User: The target is a lipocalin family protein from Galbibacter, possibly just one domain of it, and the binder is a nanobody.

Target sequence: MKRFLFFSLLTLFITFTSCSNDDDGYTPYNQRLIGQWFLTGVTQNGMLTAPDECTSQTYLNFVNLEDVITQSYGKDMNDVCNSTAAEAFKYAVSENLQLVLFDDEEAFNIFDIIDLTGNELTIEDSGNGIQLVFQK

Starting design: QVQLVESGGGLVQPGGSLRLSCAASGFTISDYHMYWVRQAPGKGPEWLSHMDADDGSTKYTDSVKGRFTISRDNAKNTLYLQMNSLKPDDTAVYYCVAQGKGLLGRMYWGQGTQVTVSS

Folding the sequences together gives this model.
Amino acid sequence: MKRFLFFSLLTLFITFTSCSNDDDGYTPYNQRLIGQWFLTGVTQNGMLTAPDECTSQTYLNFVNLEDVITQSYGKDMNDVCNSTAAEAFKYAVSENLQLVLFDDEEAFNIFDIIDLTGNELTIEDSGNGIQLVFQK
Amino acid sequence: QVQLVESGGGLVQPGGSLRLSCAASGFTISDYHMYWVRQAPGKGPEWLSHMDADDGSTKYTDSVKGRFTISRDNAKNTLYLQMNSLKPDDTAVYYCVAQGKGLLGRMYWGQGTQVTVSS
């Protein structure tokens, strides 16, 4: 029930920002994303910061044209490195170069793709303005 | 389990005011980054306001700065958007969004509430 409403919202968002059938999740961008990308930089308010050895294990693994696995790493208050469970999402790339990660739990994240080369991906969380730099 | 329910939308004349509410359940609102986002017909989403999970600081996009105010009531587990000096261009569906802490924190979206500004 909520899954249908959530899908309608996601479809409406993509439809408003992209053209018809084959423009959504544009294959050239999805193809270029395939692979495992590790966090190498965090930029906030123009200040580039290299992540520590724990946080640098954070990754996005675009397994195929539709599925991405992510896992975040960080140190706790006792300086011990911890991670989330590895999480699977579906992904799409809009015509406005937004990377959307979504699932059936009414969760989805929208990032702006700032730069994508053969070995570097920069995305920005448009809600908080933090840029994340990943490398293959 | 995580649920966000927006309310307070409706029809209002230009220059009027509305206060939107977002009742949260399944989590403690002060532990999450909170946002208001709107989507007008035929347009992409516009991120209007942010309240930071760690220090409670607020930010606004230029189009609403000075007219809209994000706030929260932790005792009621509720987020608010006070909207003043409303314009026809503010017509949209307004969404409450909660994001878990961390660099790739999951974002949960409410169902939205319609705001229509017309004379």
């Amino acid at each position: 029930m909520k899954r249908f409403l959530f899908f309608s919202l996601l479809t409406l968002f993509i439809t408003f920002t992209s053209c018809s059938n084959d423009d959504d999740g544009y294959t050239p961008y999805n193809q270029r994303l395939i692979g495992q990308w590790f966090l190498t930089g965090v930029t906030q308010n123009g200040m580039l910061t290299a992540p520590d050895e724990c946080t640098s294990q954070t990754y996005l693994n675009f397994v195929n044209l539709e599925d991405v696995i992510t896992q975040s790493y960080g140190k706790d208050m006792n300086d011990v490195c911890n991670s989330t469970a590895a999480e699977a999402f579906k992904y799409a790339v809009s015509e406005n170069l937004q990377l959307v990660l979504f699932d059936d739990e009414e969760a989805f994240n929208i990032f702006d793709i700032i730069d994508l080369t053969g070995n570097e991906l920069t995305i920005e969380d448009s809600g908080n303005g933090i840029q994340l730099v990943f490398q293959k | 389990q995580v649920q966000l329910v927006e309310s307070g939308g409706g029809l209002v004349q230009p220059g009027g005011s509305l206060r939107l509410s977002c009742a949260a359940s399944g989590f403690t609102i002060s532990d999450y980054h909170m946002y208001w986002v709107r989507q007008a017909p035929g347009k992409g989403p516009e991120w209007l306001s942010h309240m930071d999970a760690d220090d409670g600081s607020t930010k606004y996009t230029d189009s609403v700065k000075g007219r809209f105010t994000i706030s929260r009531d932790n005792a009621k587990n509720t987020l608010y958007l006070q909207m003043n000096s409303l314009k026809p261009d503010d017509t949209a569906v307004y969404y409450c969004v909660a994001q878990g802490k961390g660099l790739l924190g999951r974002m949960y979206w409410g169902q939205g509430t319609q705001v229509t500004v017309s004379s």

How does the design sit on the target?

Model: All structures and binding changes here are computational predictions, not observations. Numbering runs sequentially along each chain, without an antibody scheme.

The binder's CDR3 makes much of the contact. Its L103 and L104 lie against hydrophobic strand residues of the target, and the stretch from G105 to framework W109 runs alongside target E106 to I110. Elsewhere, binder Y35 and W47 meet the target loop around G127, and other framework residues touch the target's N-terminal helix.

User: The first trial is M107→E in CDR3. The methionine rests on target N109, and its backbone hydrogen-bonds to target F108 and N109. Does this strengthen binding?

Model: No, predicted binding gets far weaker, and the variant has no reliable placement on the target. Glutamate could make the same backbone bonds, so the side chain is the likely cause. A charge may be costly where methionine lies snugly against the target.

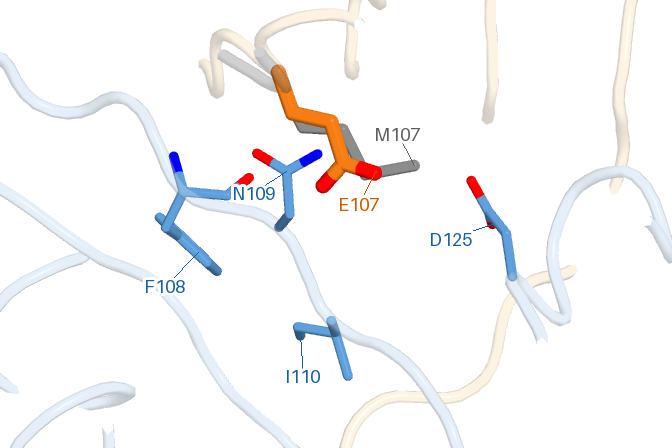
M107→E near target F108, N109, I110 and D125, with the old side chain gray, the new one orange and target residues blue. Throughout, dashed lines are the polar contacts of just the one model drawn; the discussion ignores those that don't recur across predictions.

User: In CDR3, L104 touches target F111 and L132. Does L104→I reduce affinity?

Model: Yes, predicted affinity decreases. The isoleucine contacts target L60 and F134 instead, with a backbone hydrogen bond to target S72, while binder L103 loses target V42. Both side chains are hydrophobic, so shape probably matters: branching nearer the backbone may seat the loop less well.

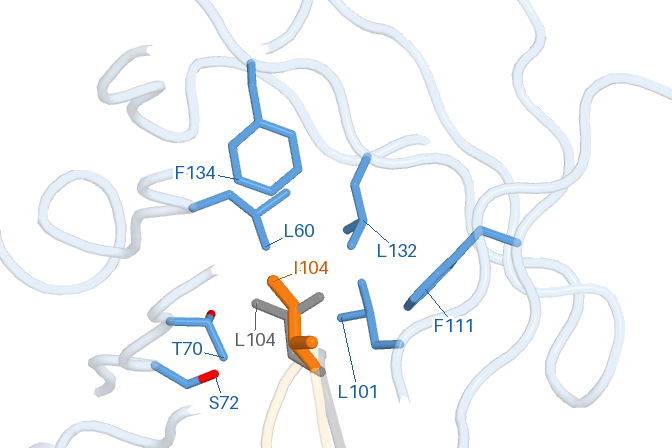
L104→I among target L60, S72, F111, L132 and F134.

User: G102, also in CDR3, has no steady contact with the target. Which direction does binding move with G102→Y?

Model: Upward in the prediction, so this becomes the running best. The tyrosine lies across target S72, Y73, G74, S83 and T84. Binder L104 gains target F134 and a backbone hydrogen bond to target S72, though binder L103 loses target V42. The broad ring probably covers surface that glycine leaves bare, and may steady the loop.

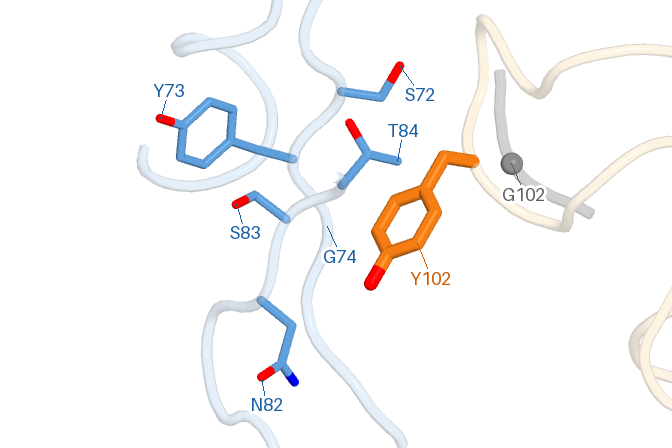
G102→Y beside target S72, Y73, G74, S83 and T84.

User: Binder L104 now contacts target T58, L60, F111 and F134, with that backbone bond to S72. Following L104→H, how does the binder compare with the running best?

Model: It is predicted to bind worse. Histidine hydrogen-bonds to target T70 and touches F111 and L132, but gives up T58, L60 and F134. The bond to target S72 passes to binder L103, and binder Q39 picks up target L12. A flat, polar ring likely fills this largely hydrophobic site less well than leucine.

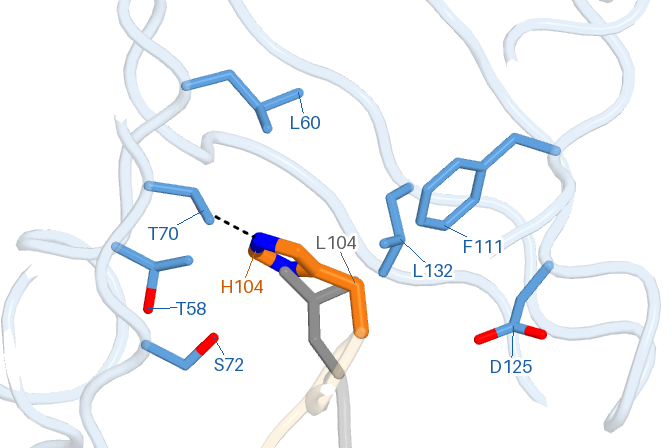
L104→H among target T58, L60, T70, F111 and L132.

User: R106 in CDR3 forms salt bridges with target D103 and E105 and leans on target F89 and A107. Verdict on R106→H?

Model: Strongly detrimental in the model, which cannot place the variant with confidence. Histidine is shorter and mostly uncharged at neutral pH, so it probably cannot replace arginine's reach and positive charge at this acidic loop.

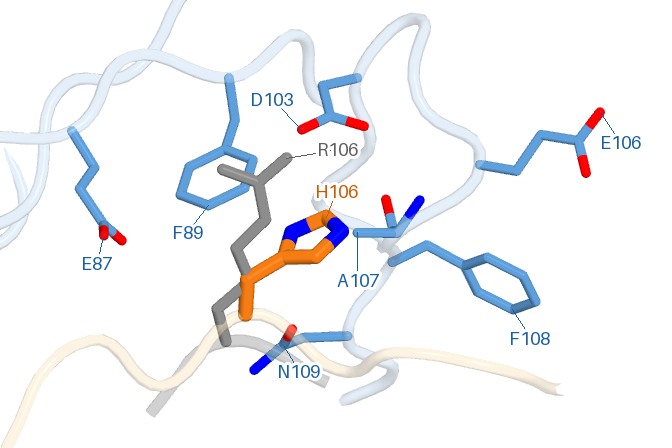
R106→H, laid onto the earlier design's pose, near target E87, F89, D103 and A107.

User: Binder M107 still lies against target N109, with backbone bonds to F108 and N109. Does M107→I strengthen binding?

Model: No, predicted binding is far weaker, and the docking is again uncertain. Isoleucine is uncharged, so charge alone cannot explain both results here. The site seems to suit a side chain that is at once nonpolar, unbranched and flexible.

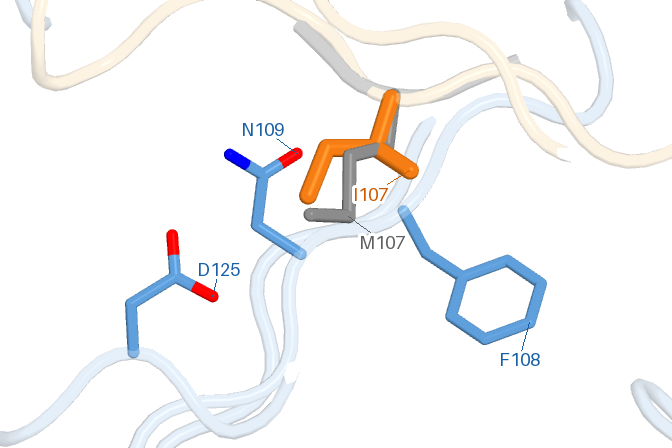
M107→I beside target F108, N109 and D125.

User: Binder Y102 covers target S72, Y73, G74, S83 and T84. Does Y102→I reduce affinity?

Model: Yes, computed affinity falls. Isoleucine keeps only target S72. Binder L104 loses target T58 and cedes its S72 bond to binder L103, while binder Q39 gains target L12. The ring's breadth seems to matter more than hydrophobicity alone.

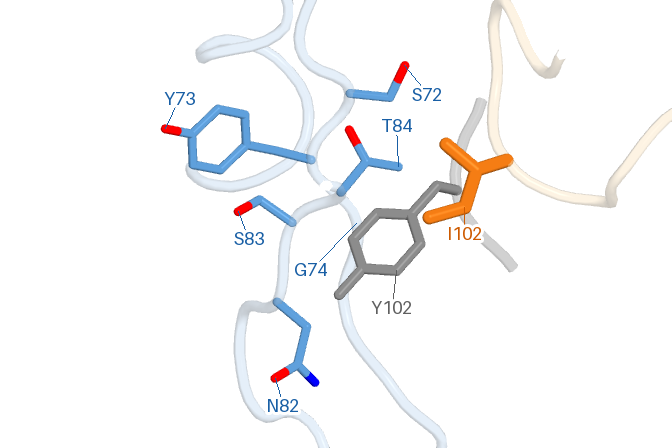
Y102→I beside target S72, Y73, G74, S83 and T84.

User: K101 in CDR3 makes no lasting contact with the target. Which direction does binding move with K101→N?

Model: Upward, as modelled, and N101 joins Y102 in the running best. The asparagine makes no lasting contact either, and binder Y102 loses target G74, so the contacts do not explain the gain. An effect on the loop's conformation is one possibility.

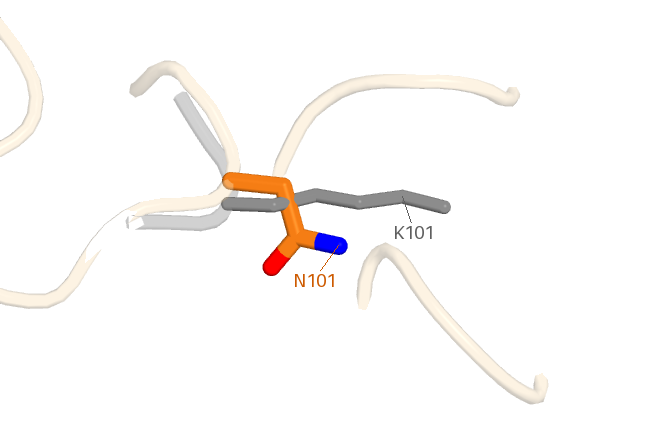
K101→N, with no target residue close enough to be drawn.

User: H33 in CDR1 has no regular partner on the target. Following H33→Y, how does the binder compare with the running best?

Model: It is expected to bind worse. Tyrosine finds no partner either, and the only gain is binder P45 touching target F13. The contacts leave the decline unexplained.

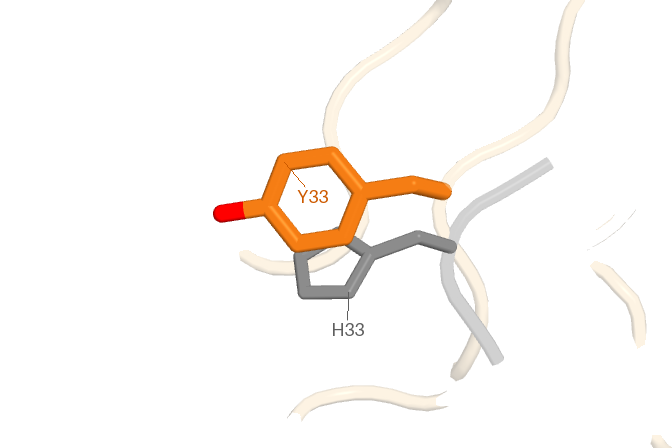
H33→Y, with no target residue near enough to show.

User: Y35 in CDR1 rests against target G127. Verdict on Y35→N?

Model: Detrimental to predicted binding. Asparagine has no steady hold on the target, although binder Y102 gains target N82 and binder W109 gains target I110. Glycine leaves the target's backbone exposed for a ring to lie on, and asparagine is probably too short to do the same.

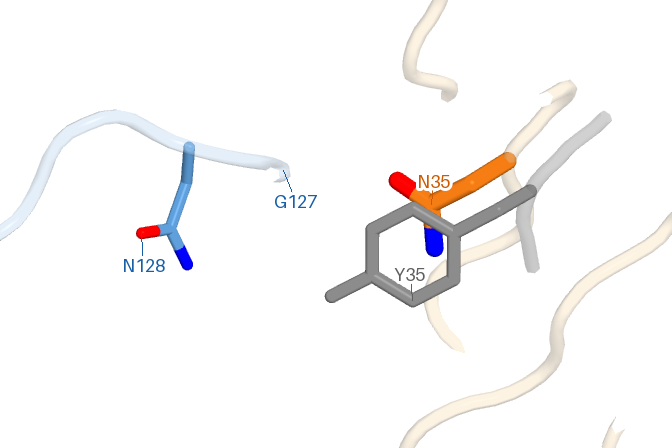
Y35→N near target G127 and N128.

User: Y108 in CDR3 touches target A107. Does Y108→Q strengthen binding?

Model: Yes, predicted binding strengthens, and Q108 is carried into the running best. Glutamine hydrogen-bonds to the backbone of target E105 and lies against target E106. Binder R106 also bonds to that E105 backbone while losing target F89, and binder L104 gains target L132. A flexible amide seems to suit this polar loop better than a bulky ring.

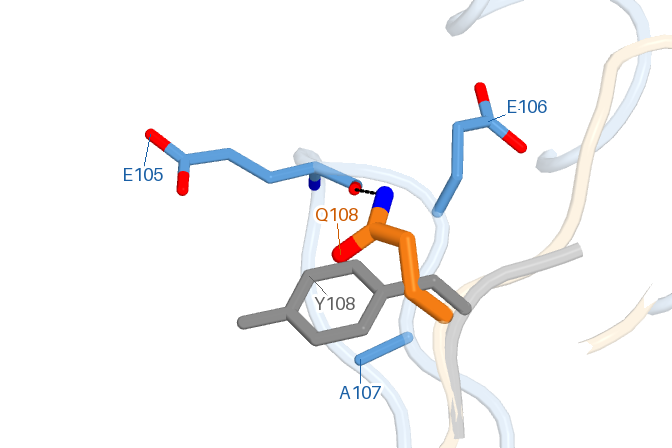
Y108→Q beside target E105, E106 and A107.

User: Q99 in CDR3 hydrogen-bonds to target D125. Does Q99→R reduce affinity?

Model: Yes, predicted affinity drops sharply, even though arginine forms a salt bridge with target D125. Binder Y102 gains target N82, but binder L104 loses target L132 and binder R106 loses its bond to the target E105 backbone. The longer side chain may unsettle the rest of CDR3, costing more than the salt bridge returns.

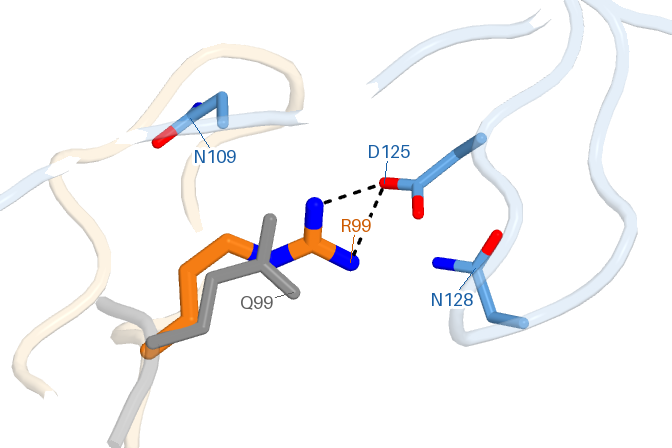
Q99→R near target N109, D125 and N128.

User: Starting again from binder Q99 and its bond to target D125, which direction does binding move with Q99→P?

Model: Steeply downward in the prediction, with no dependable arrangement of the complex. Proline cannot donate that hydrogen bond, and it constrains the backbone. Taken with arginine, this suggests the position needs both a donor and the right fit.

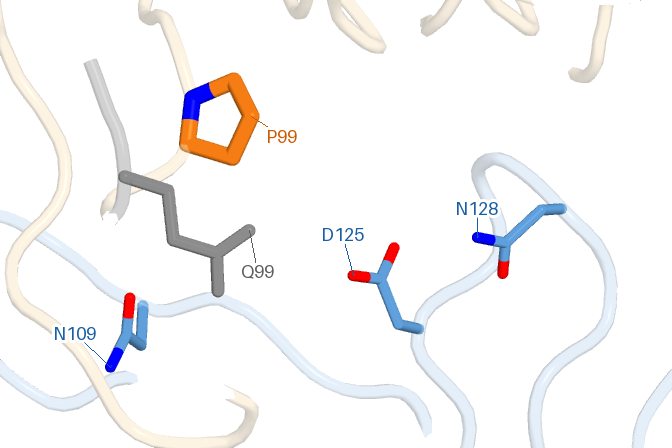
Q99→P near target N109, D125 and N128.

User: Binder Y102 now lies over target S72, Y73, S83 and T84. Following Y102→Q, how does the binder compare with the running best?

Model: It binds worse in the model. Glutamine touches only target T84, and binder R106 loses its bond to the target E105 backbone. Like isoleucine, it probably covers too little of the patch.

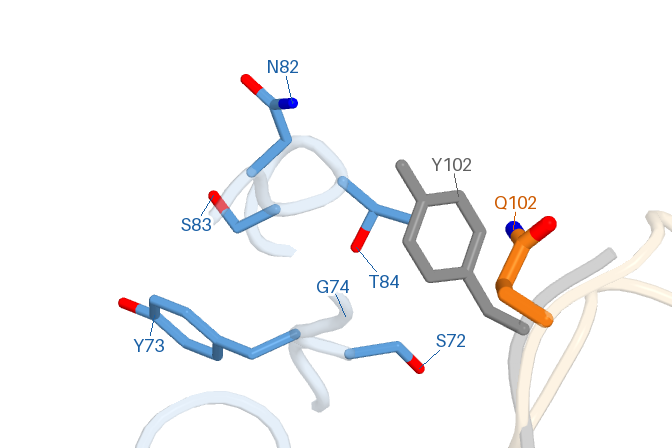
Y102→Q beside target S72, Y73, S83 and T84.

User: Binder L104 now nestles among target T58, L60, F111, L132 and F134, with its backbone bonded to S72. Verdict on L104→I in this setting?

Model: Strongly detrimental to predicted binding, and the variant's position on the target is uncertain. The penalty is larger than in the starting design, perhaps because leucine now fits more closely, leaving less tolerance for a different shape.

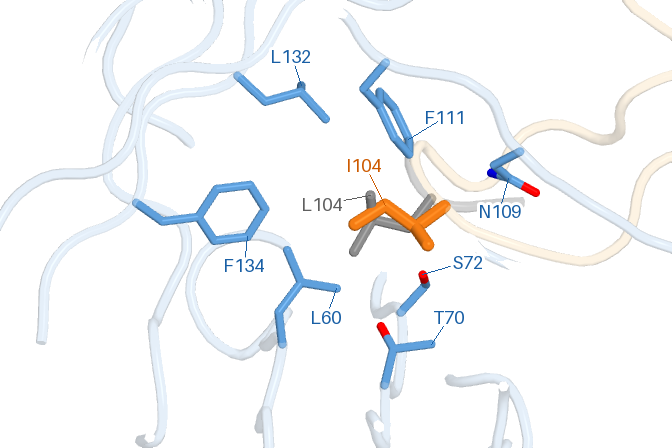
L104→I among target L60, S72, F111, L132 and F134.

User: Which design is best overall?

Model: The one carrying K101→N, G102→Y and Y108→Q. It is predicted to bind far better than the start, and its interface is modelled with confidence.

Final design: QVQLVESGGGLVQPGGSLRLSCAASGFTISDYHMYWVRQAPGKGPEWLSHMDADDGSTKYTDSVKGRFTISRDNAKNTLYLQMNSLKPDDTAVYYCVAQGNYLLGRMQWGQGTQVTVSS

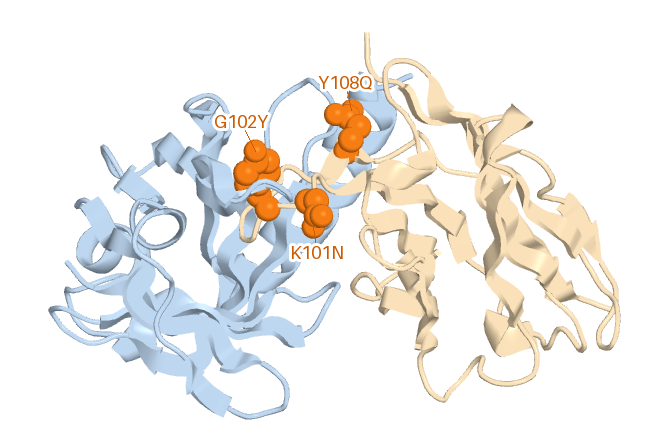
The whole final complex, with the target pale blue, the binder pale orange and side chains that differ from the start as orange spheres.

User: What does this target want from a binder?

Model: The predictions favor a closely fitted CDR3. They prefer leucine at binder position 104 for the hydrophobic site around target L60, F111, L132 and F134, and a broad tyrosine ring at 102 over target S72, Y73, S83 and T84. Binder 107 does best as methionine, its backbone paired with target F108.

On the polar side, they favor arginine at binder 106 for the acidic loop at target D103, glutamine at 108 for the target E105 backbone, and glutamine at 99 for target D125. Binder Y35 is worth keeping against target G127. Binder N101 and H33 are preferred for reasons the contacts do not reveal. Binder L103, G105, W47 and W109 also sit in the interface, but are untested.

The predictions argue against isoleucine at binder 104 or 107, histidine at 104 or 106, glutamate at 107, arginine or proline at 99, and smaller replacements for the tyrosines at 35 and 102. They also warn against trading the fit of the loop for a new salt bridge or hydrogen bond.